Student: A loop tyrosine stands out at this site on a TRAM domain-containing protein from uncultured Enorma sp. The binder is an antibody Fv.

Target: MKLTIERMAYGPDAVARTPEGKTVFVRGGVAGDVVEAAIDSEEKSLIHAHVERVLEPSPDRVEPPCPFVGICGG

Starting design: VH: QVQLVQSGSEVKKPGASVKVSCKASGYDFKTNGTSWVRQAPGQGLEWMGWIIALIDMSKYGNNLQGRVTVTTDTSTATAYMEVRSLTSDDTAVYYCARDNLVTDDEGIDVWGQGTLVTVSS VL: DVVMTQSPLSLPVTLGQPASISCRSSQSLVSAGGNTYLNWFQQRPGQSPRRLIYKVSNRVSGVPDRFSGSGSGTTFTLKISRVEAEDVGIYYCMQNNHFPPTFGQGTKVEIK

Co-folded model of the target and the binder:
């Protein structure tokens, strides 16, 4: 699923939202990234996911993101 | 109505542990978070940690030195917070609060009544 | 951790007069989604805190309209348009944009 990472309020799991407003906890992204995320679990009011690739990196990143999860260690 | 009811006050000696309970009612306990915040006498509020029961995820503040554990029992809609290796600096009122994840006004919104923990020799 | 700095720390007020509390954050509280995650809490003497304002300016249901919030980025204000006796207590700003969530030191409001 394509997500914009909104904020880092809950620790290393970033917060994003679906278009419907459902909360997504996303591992591997930083605030401001647009990512392709894979769903790890989906509950009634909450999704837990991880970044497969960064589609648009945040301007706040200090290094270029790796486009391929697992190849770059991440 | 949304309500959090905490266990009663406690007096502990340095080096002991304390476990505070927080019974939730009036909302879907496991799909919302529970935050723990403490307040030393005459001092401000200090966030300690939080837990989301549905995904079994907990996080803690950087200043807690690994001494705090938060847990839940979803069958009783009860959150627990344990502080180990108590010192007199841990004397405080300990609050649980709902961390709303479901509506647009998300975050800490409803608080328990507080539990005074006194640590004295 | 994001430092939240309130001013003043003590605010004696006259009944019926306005009051203003400032809060400043060490980092921007604007999310990538354009929301600003700044909250205000009131703690009356001997009571638990209650939330007054979320996302800078949104009043929680049941909070009187004499309370208003404003600000942007790193600088925020809570205003009470006409102070009433029940407004005595300590007011805290809190950010939940960055982990961990952090509170200001509190502003004690008392009637002079």
């Amino acid at each position: 699923m394509k997500l914009t990472i909104e904020r880092m309020a809950y620790g290393p799991d970033a917060v994003a939202r679906t278009p419907e407003g459902k909360t997504v906890f996303v591992r591997g992204g930083v605030a401001g990234d647009v990512v392709e995320a894979a769903i790890d679990s989906e509950e009634k009011s909450l999704i837990h996911a991880h970044v497969e690739r960064v589609l648009e990196p945040s301007p706040d990143r200090v290094e270029p993101p790796c486009p391929f999860v697992g190849i770059c260690g991440g | 109505q949304v309500q959090l009811v905490q266990s009663g006050s406690e007096v502990k000696k340095p080096g002991a542990s304390v476990k505070v309970s927080c019974k939730a009612s009036g909302y879907d306990f496991k799909t919302n978070g529970t935050s723990w915040v403490r307040q030393a006498p005459g001092q401000g509020l200090e966030w300690m940690g939080w837990i989301i029961a549905l995904i079994d995820m907990s996080k803690y503040g950087n200043n807690l030195q690994g001494r705090v554990t938060v847990t839940t029992d979803t069958s009783t809609a009860t959150a627990y917070m344990e502080v180990r290796s108590l010192t007199s600096d841990d004397t405080a009122v300990y609050y649980c609060a709902r961390d709303n994840l479901v509506t647009d006004d998300e975050g800490i919104d409803v608080w328990g009544q507080g539990t005074l923990v006194t640590v004295s020799s | 951790d994001v430092v939240m700095t309130q001013s003043p720390l003590s605010l004696p007020v006259t009944l019926g007069q306005p009051a203003s509390i400032s809060c400043r954050s060490s980092q921007s509280l604007v999310s990538a989604g354009g929301n600003t995650y700044l909250n205000w809490f009131q703690q009356r003497p001997g009571q638990s805190p209650r939330r007054l304002i979320y996302k800078v300016s949104n009043r929680v249901s049941g909070v009187p309209d004499r309370f208003s919030g404003s600000g942007s980025g790193t600088t925020f204000t809570l205003k009470i348009s006409r102070v009433e006796a029940e407004d005595v207590g300590i007011y805290y700003c809190m950010q939940n944009n960055h982990f961990p969530p952090t509170f200001g030191q509190g502003t004690k409001v008392e009637i002079k």

Tutor: That is the target's Tyr10. Antibody residues take the prefix H: or L: and are numbered sequentially along each chain; unprefixed residues are the target's. All structures and binding effects here are computed estimates awaiting experimental confirmation.

Student: Should I expect valine in place of L:Tyr37, with methionine in place of L:His98, to change binding?

Tutor: Yes, for the worse, by prediction, so the starting design remains the incumbent, our best so far. L:Tyr37 hydrogen-bonds to Glu6 and packs against Arg7, while L:His98 only grazes Met8 and Ala9. The variant has no reliable pose. Losing the tyrosine is a plausible cause, but the mutations come together.

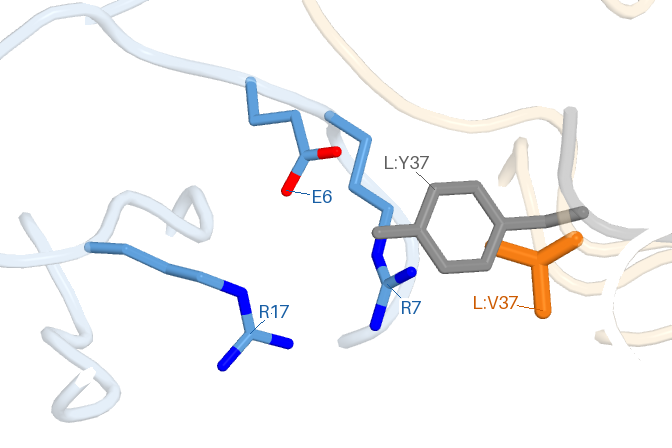
Valine in place of L:Tyr37, overlaid on the earlier pose near Glu6, Arg7 and Arg17, with the old side chain gray, the new orange and target residues blue. These views use one predicted model apiece and draw its polar contacts as dashes; the text goes by what most predictions agree on, which may be fewer bonds.

Student: Tyrosine in place of H:Asp99: good idea or bad?

Tutor: Neither; predicted binding holds steady, and the incumbent stays. Both residues hydrogen-bond to Tyr10 and pack against it. New hydrogen bonds elsewhere, to Ser45 and Tyr10, bring no evident benefit.

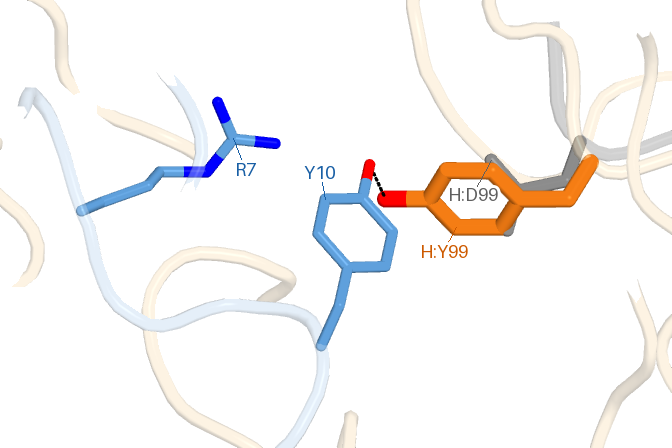
Tyrosine in place of H:Asp99, with Arg7 and Tyr10.

Student: Does arginine in place of H:Trp50 make a better or worse binder?

Tutor: A comparable one in the model, so it is not kept. Tryptophan packs against Tyr10 and Phe25. Arginine retains Tyr10 and trades Phe25 for a hydrogen bond to the Ala9 backbone, apparently an even exchange.

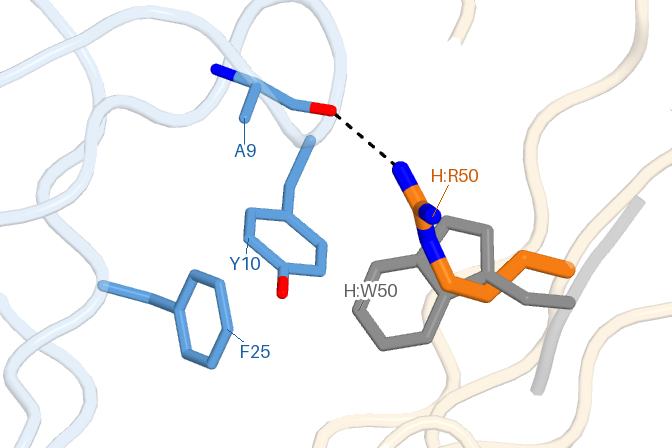
Arginine in place of H:Trp50, with Ala9, Tyr10 and Phe25.

Student: Explain how histidine in place of H:Leu54, with valine in place of H:Leu101, changes binding.

Tutor: They leave predicted binding about as is, and neither is kept. Histidine adds a hydrogen bond to Glu43, which leucine only packs against. Valine preserves the backbone hydrogen bond to Thr23 but rests on Phe25 instead of Tyr10.

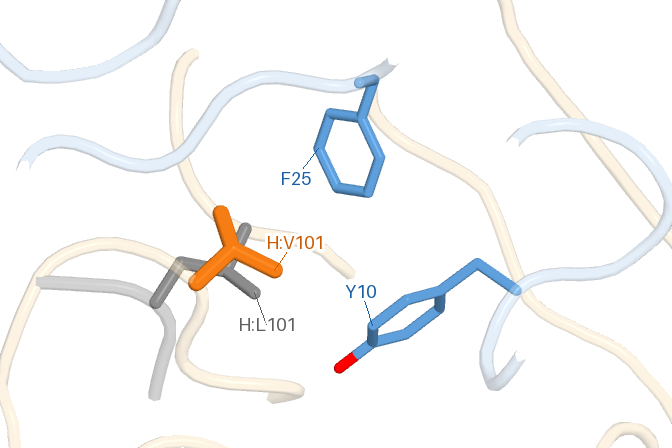
Valine in place of H:Leu101, with Tyr10 and Phe25.

Student: Should I expect leucine in place of L:Gly33 to leave binding intact, or change it?

Tutor: Change it for the better, the model says, making this the incumbent. Glycine, lacking a side chain, hardly reaches Glu6. Leucine lies against both Thr4 and Glu6, probably covering strand surface that was unused.

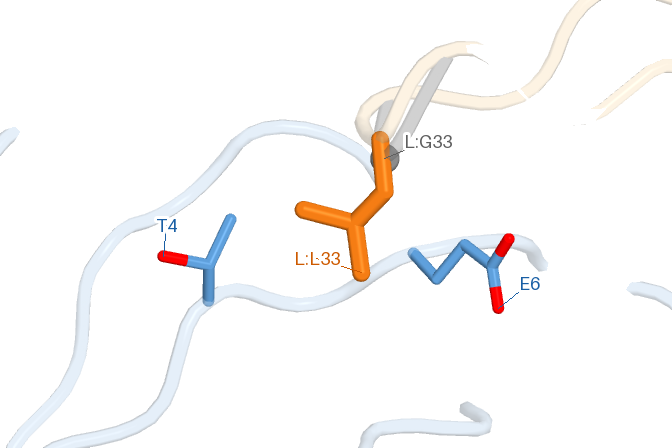
Leucine in place of L:Gly33, with Thr4 and Glu6.

Student: Is proline in place of L:Phe99 a good idea or a bad one?

Tutor: Good; predicted affinity rises, and it joins the incumbent. Phenylalanine has a backbone hydrogen bond with Met8 and packs along Ala9, Tyr10 and Gly11. Proline gives up that bond and packs against Met8, Ala9 and Tyr10. H:Lys59 and L:Pro101 gain contact with Tyr10 while H:Leu101 loses it, so the compact, rigid ring may help its neighbors settle around the tyrosine.

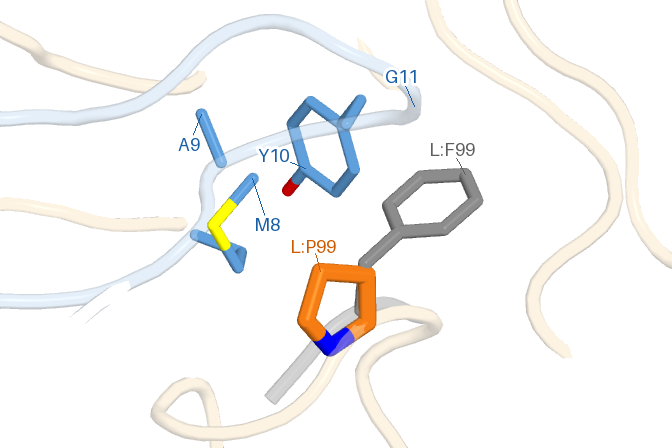
Proline in place of L:Phe99, with Met8, Ala9, Tyr10 and Gly11.

Student: Would asparagine in place of L:Ser31 give a better or worse binder?

Tutor: A far worse one, by prediction, so serine stays. Its small hydroxyl group hydrogen-bonds to Glu6. Asparagine can also donate hydrogen bonds, yet no dependable pose emerges, suggesting that size and geometry matter here.

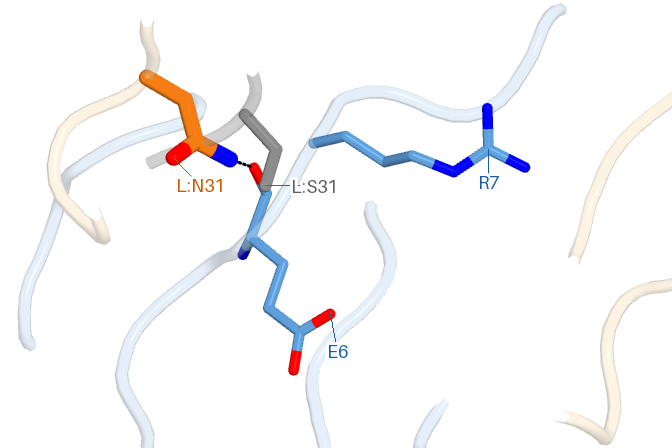
Asparagine in place of L:Ser31, with Glu6 and Arg7.

Student: Briefly, how does valine in place of L:Asn97 change binding?

Tutor: It erodes computed binding and is dropped. The incumbent's asparagine merely brushes Arg7 and Met8, as does valine, so the contacts don't explain the loss.

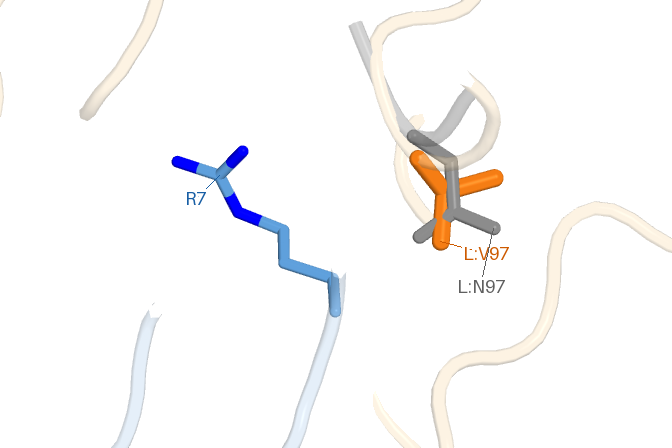
Valine in place of L:Asn97, with Arg7.

Student: Should I expect binding to change with proline in place of L:Ser31?

Tutor: Yes, expect it to be far worse; the incumbent stands. Again the model cannot place the antibody reliably. Proline has no donor to replace serine's bond to Glu6, and it may also distort the loop.

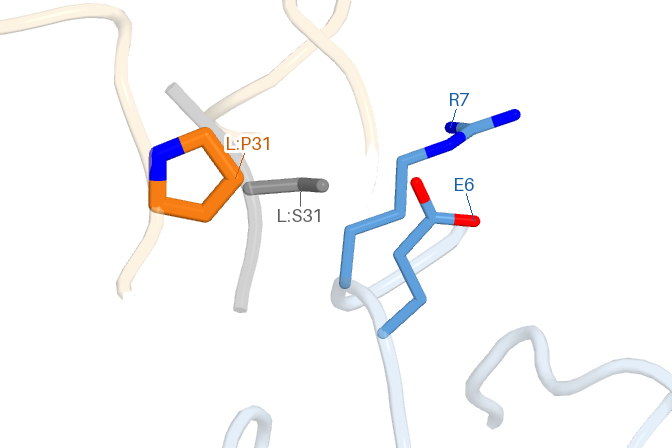
Proline in place of L:Ser31, overlaid on the earlier pose near Glu6 and Arg7.

Student: Arginine in place of H:Thr31, plus alanine in place of L:Asn35: good idea or bad?

Tutor: Bad; predicted binding drops sharply, and both are discarded. Arginine swaps threonine's packing against Glu43 and Leu46 for a salt bridge with Glu43. Alanine loses asparagine's hydrogen bond to Glu6. Elsewhere, L:Tyr37 gains a hydrogen bond to Arg17 and H:Asp99 loses its bond to Tyr10. Disturbing Glu6 may be costly, but this design cannot apportion the blame.

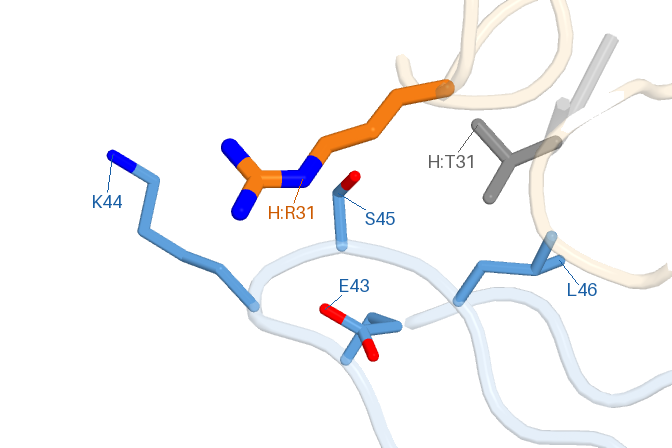
Arginine in place of H:Thr31, with Glu43, Lys44, Ser45 and Leu46.

Student: Is the binder better or worse with phenylalanine in place of H:Leu54 and tryptophan in place of H:Lys59?

Tutor: Better, by prediction, and both enter the incumbent. Leucine packs only against Glu43, whereas phenylalanine's broad ring also reaches Ser41, Leu46, Ile47 and His48. Tryptophan covers Tyr10 and Gly11, as lysine does. Greater buried surface could explain the gain, though neither mutation is tested alone.

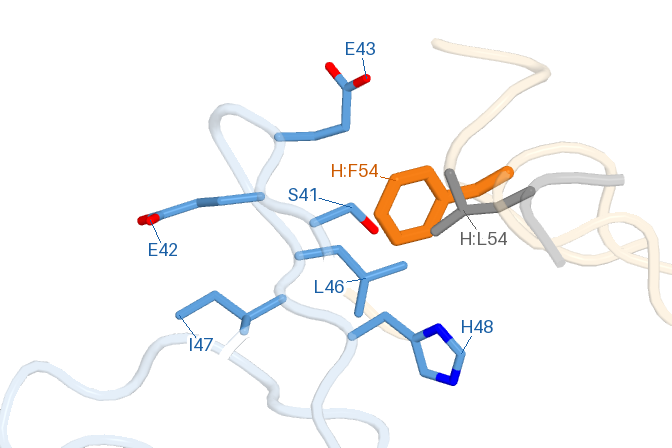
Phenylalanine in place of H:Leu54, with Ser41, Glu42, Glu43, Leu46, Ile47 and His48.

Student: Explain what phenylalanine in place of H:Leu101 does to binding.

Tutor: It boosts modelled binding and is carried forward. The incumbent's leucine packs against Phe25, with a backbone hydrogen bond to Thr23. Phenylalanine keeps both, adds a backbone bond to Arg17, and reaches Arg7, Ala9, Tyr10 and Val15. It seems to fill a largely nonpolar hollow that leucine and valine underfill. Among other shifts, L:Tyr37 gains a hydrogen bond to Arg7, while H:Asp99 loses its bond to Tyr10.

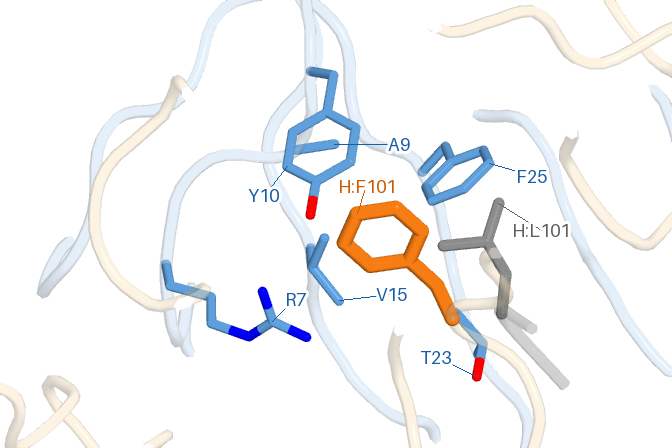
Phenylalanine in place of H:Leu101, with Arg7, Ala9, Tyr10, Val15, Thr23 and Phe25.

Student: Should I expect threonine in place of H:Met57 to leave binding intact, or change it?

Tutor: Leave it roughly intact, in the model; the incumbent stays. Methionine packs against Pro12 and Asp13, which the shorter threonine only skims, and H:Asp99 slips off Tyr10. These contacts appear to contribute little.

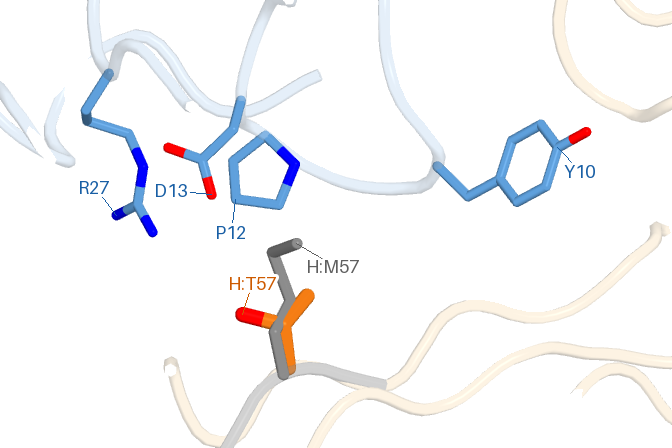
Threonine in place of H:Met57, with Tyr10, Pro12, Asp13 and Arg27.

Student: Good idea or bad: arginine in place of H:Asp99?

Tutor: Bad; computed binding falls steeply, so aspartate stays. It packs against Tyr10, whereas arginine puts a positive charge near Arg7. H:Phe101 also loses Arg7 and Ala9, and H:Lys30 loses its packing against Glu43. Since neutral tyrosine is tolerated here in an earlier design, repulsion is a likelier cause than losing the acid.

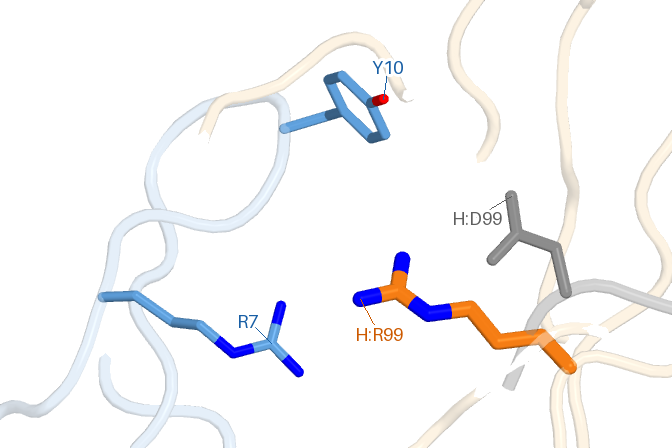
Arginine in place of H:Asp99, with Arg7 and Tyr10.

Student: Do tyrosine in place of H:Phe101 and glycine in place of L:Ser31 make a better or worse binder?

Tutor: A far worse one, by prediction, and neither is kept. Tyrosine retains Val15, Phe25 and the Thr23 bond, but loses Arg7, Ala9, Tyr10 and the Arg17 bond. Glycine forfeits the hydrogen bond to Glu6. The added hydroxyl may suit the hollow poorly, but the other replacements of L:Ser31 fare badly on their own, so glycine could account for the drop.

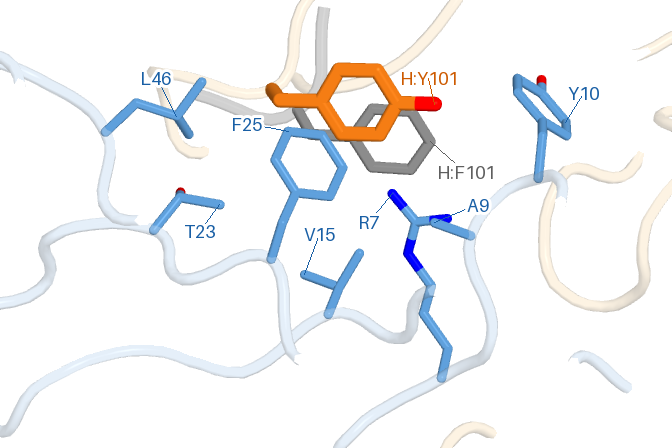
Tyrosine in place of H:Phe101, with Arg7, Ala9, Tyr10, Val15, Thr23, Phe25 and Leu46.

Student: Which design is best overall?

Tutor: The one carrying L:Leu33, L:Pro99, H:Phe54, H:Trp59 and H:Phe101. It has a confidently modelled interface and is predicted to bind far better than the start.

Final design: VH: QVQLVQSGSEVKKPGASVKVSCKASGYDFKTNGTSWVRQAPGQGLEWMGWIIAFIDMSWYGNNLQGRVTVTTDTSTATAYMEVRSLTSDDTAVYYCARDNFVTDDEGIDVWGQGTLVTVSS VL: DVVMTQSPLSLPVTLGQPASISCRSSQSLVSALGNTYLNWFQQRPGQSPRRLIYKVSNRVSGVPDRFSGSGSGTTFTLKISRVEAEDVGIYYCMQNNHPPPTFGQGTKVEIK

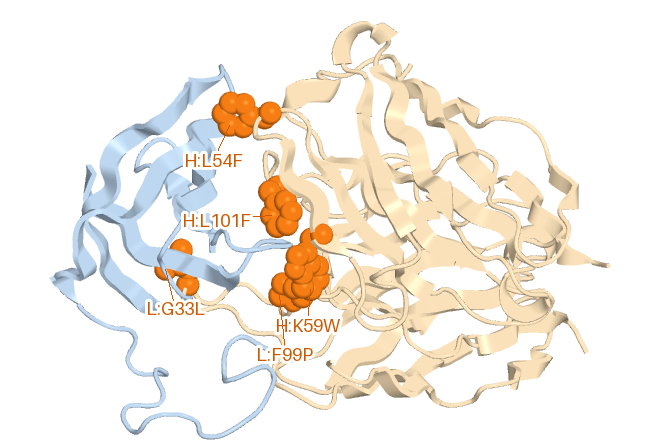
The final complex, with the target pale blue, the binder pale orange and side chains that differ from the start as orange spheres.

Student: What does this target want from a binder?

Tutor: The predictions favor hydrogen-bond donors around Glu6, from L:Ser31, L:Asn35 and L:Tyr37, with leucine at L:33 covering Thr4. They favor enclosing Tyr10 with rings, including proline at L:99, and filling the hollow by Val15 and Phe25 with phenylalanine at H:101. The preferred design also pairs phenylalanine at H:54, near Leu46 and His48, with tryptophan at H:59, and retains H:Glu106's salt bridges to Arg7 and Arg17.

H:50 and H:57 appear more forgiving. The predictions argue against replacing L:Ser31, stripping other Glu6 partners, putting valine at L:97, or bringing positive charge near Arg7 from H:99.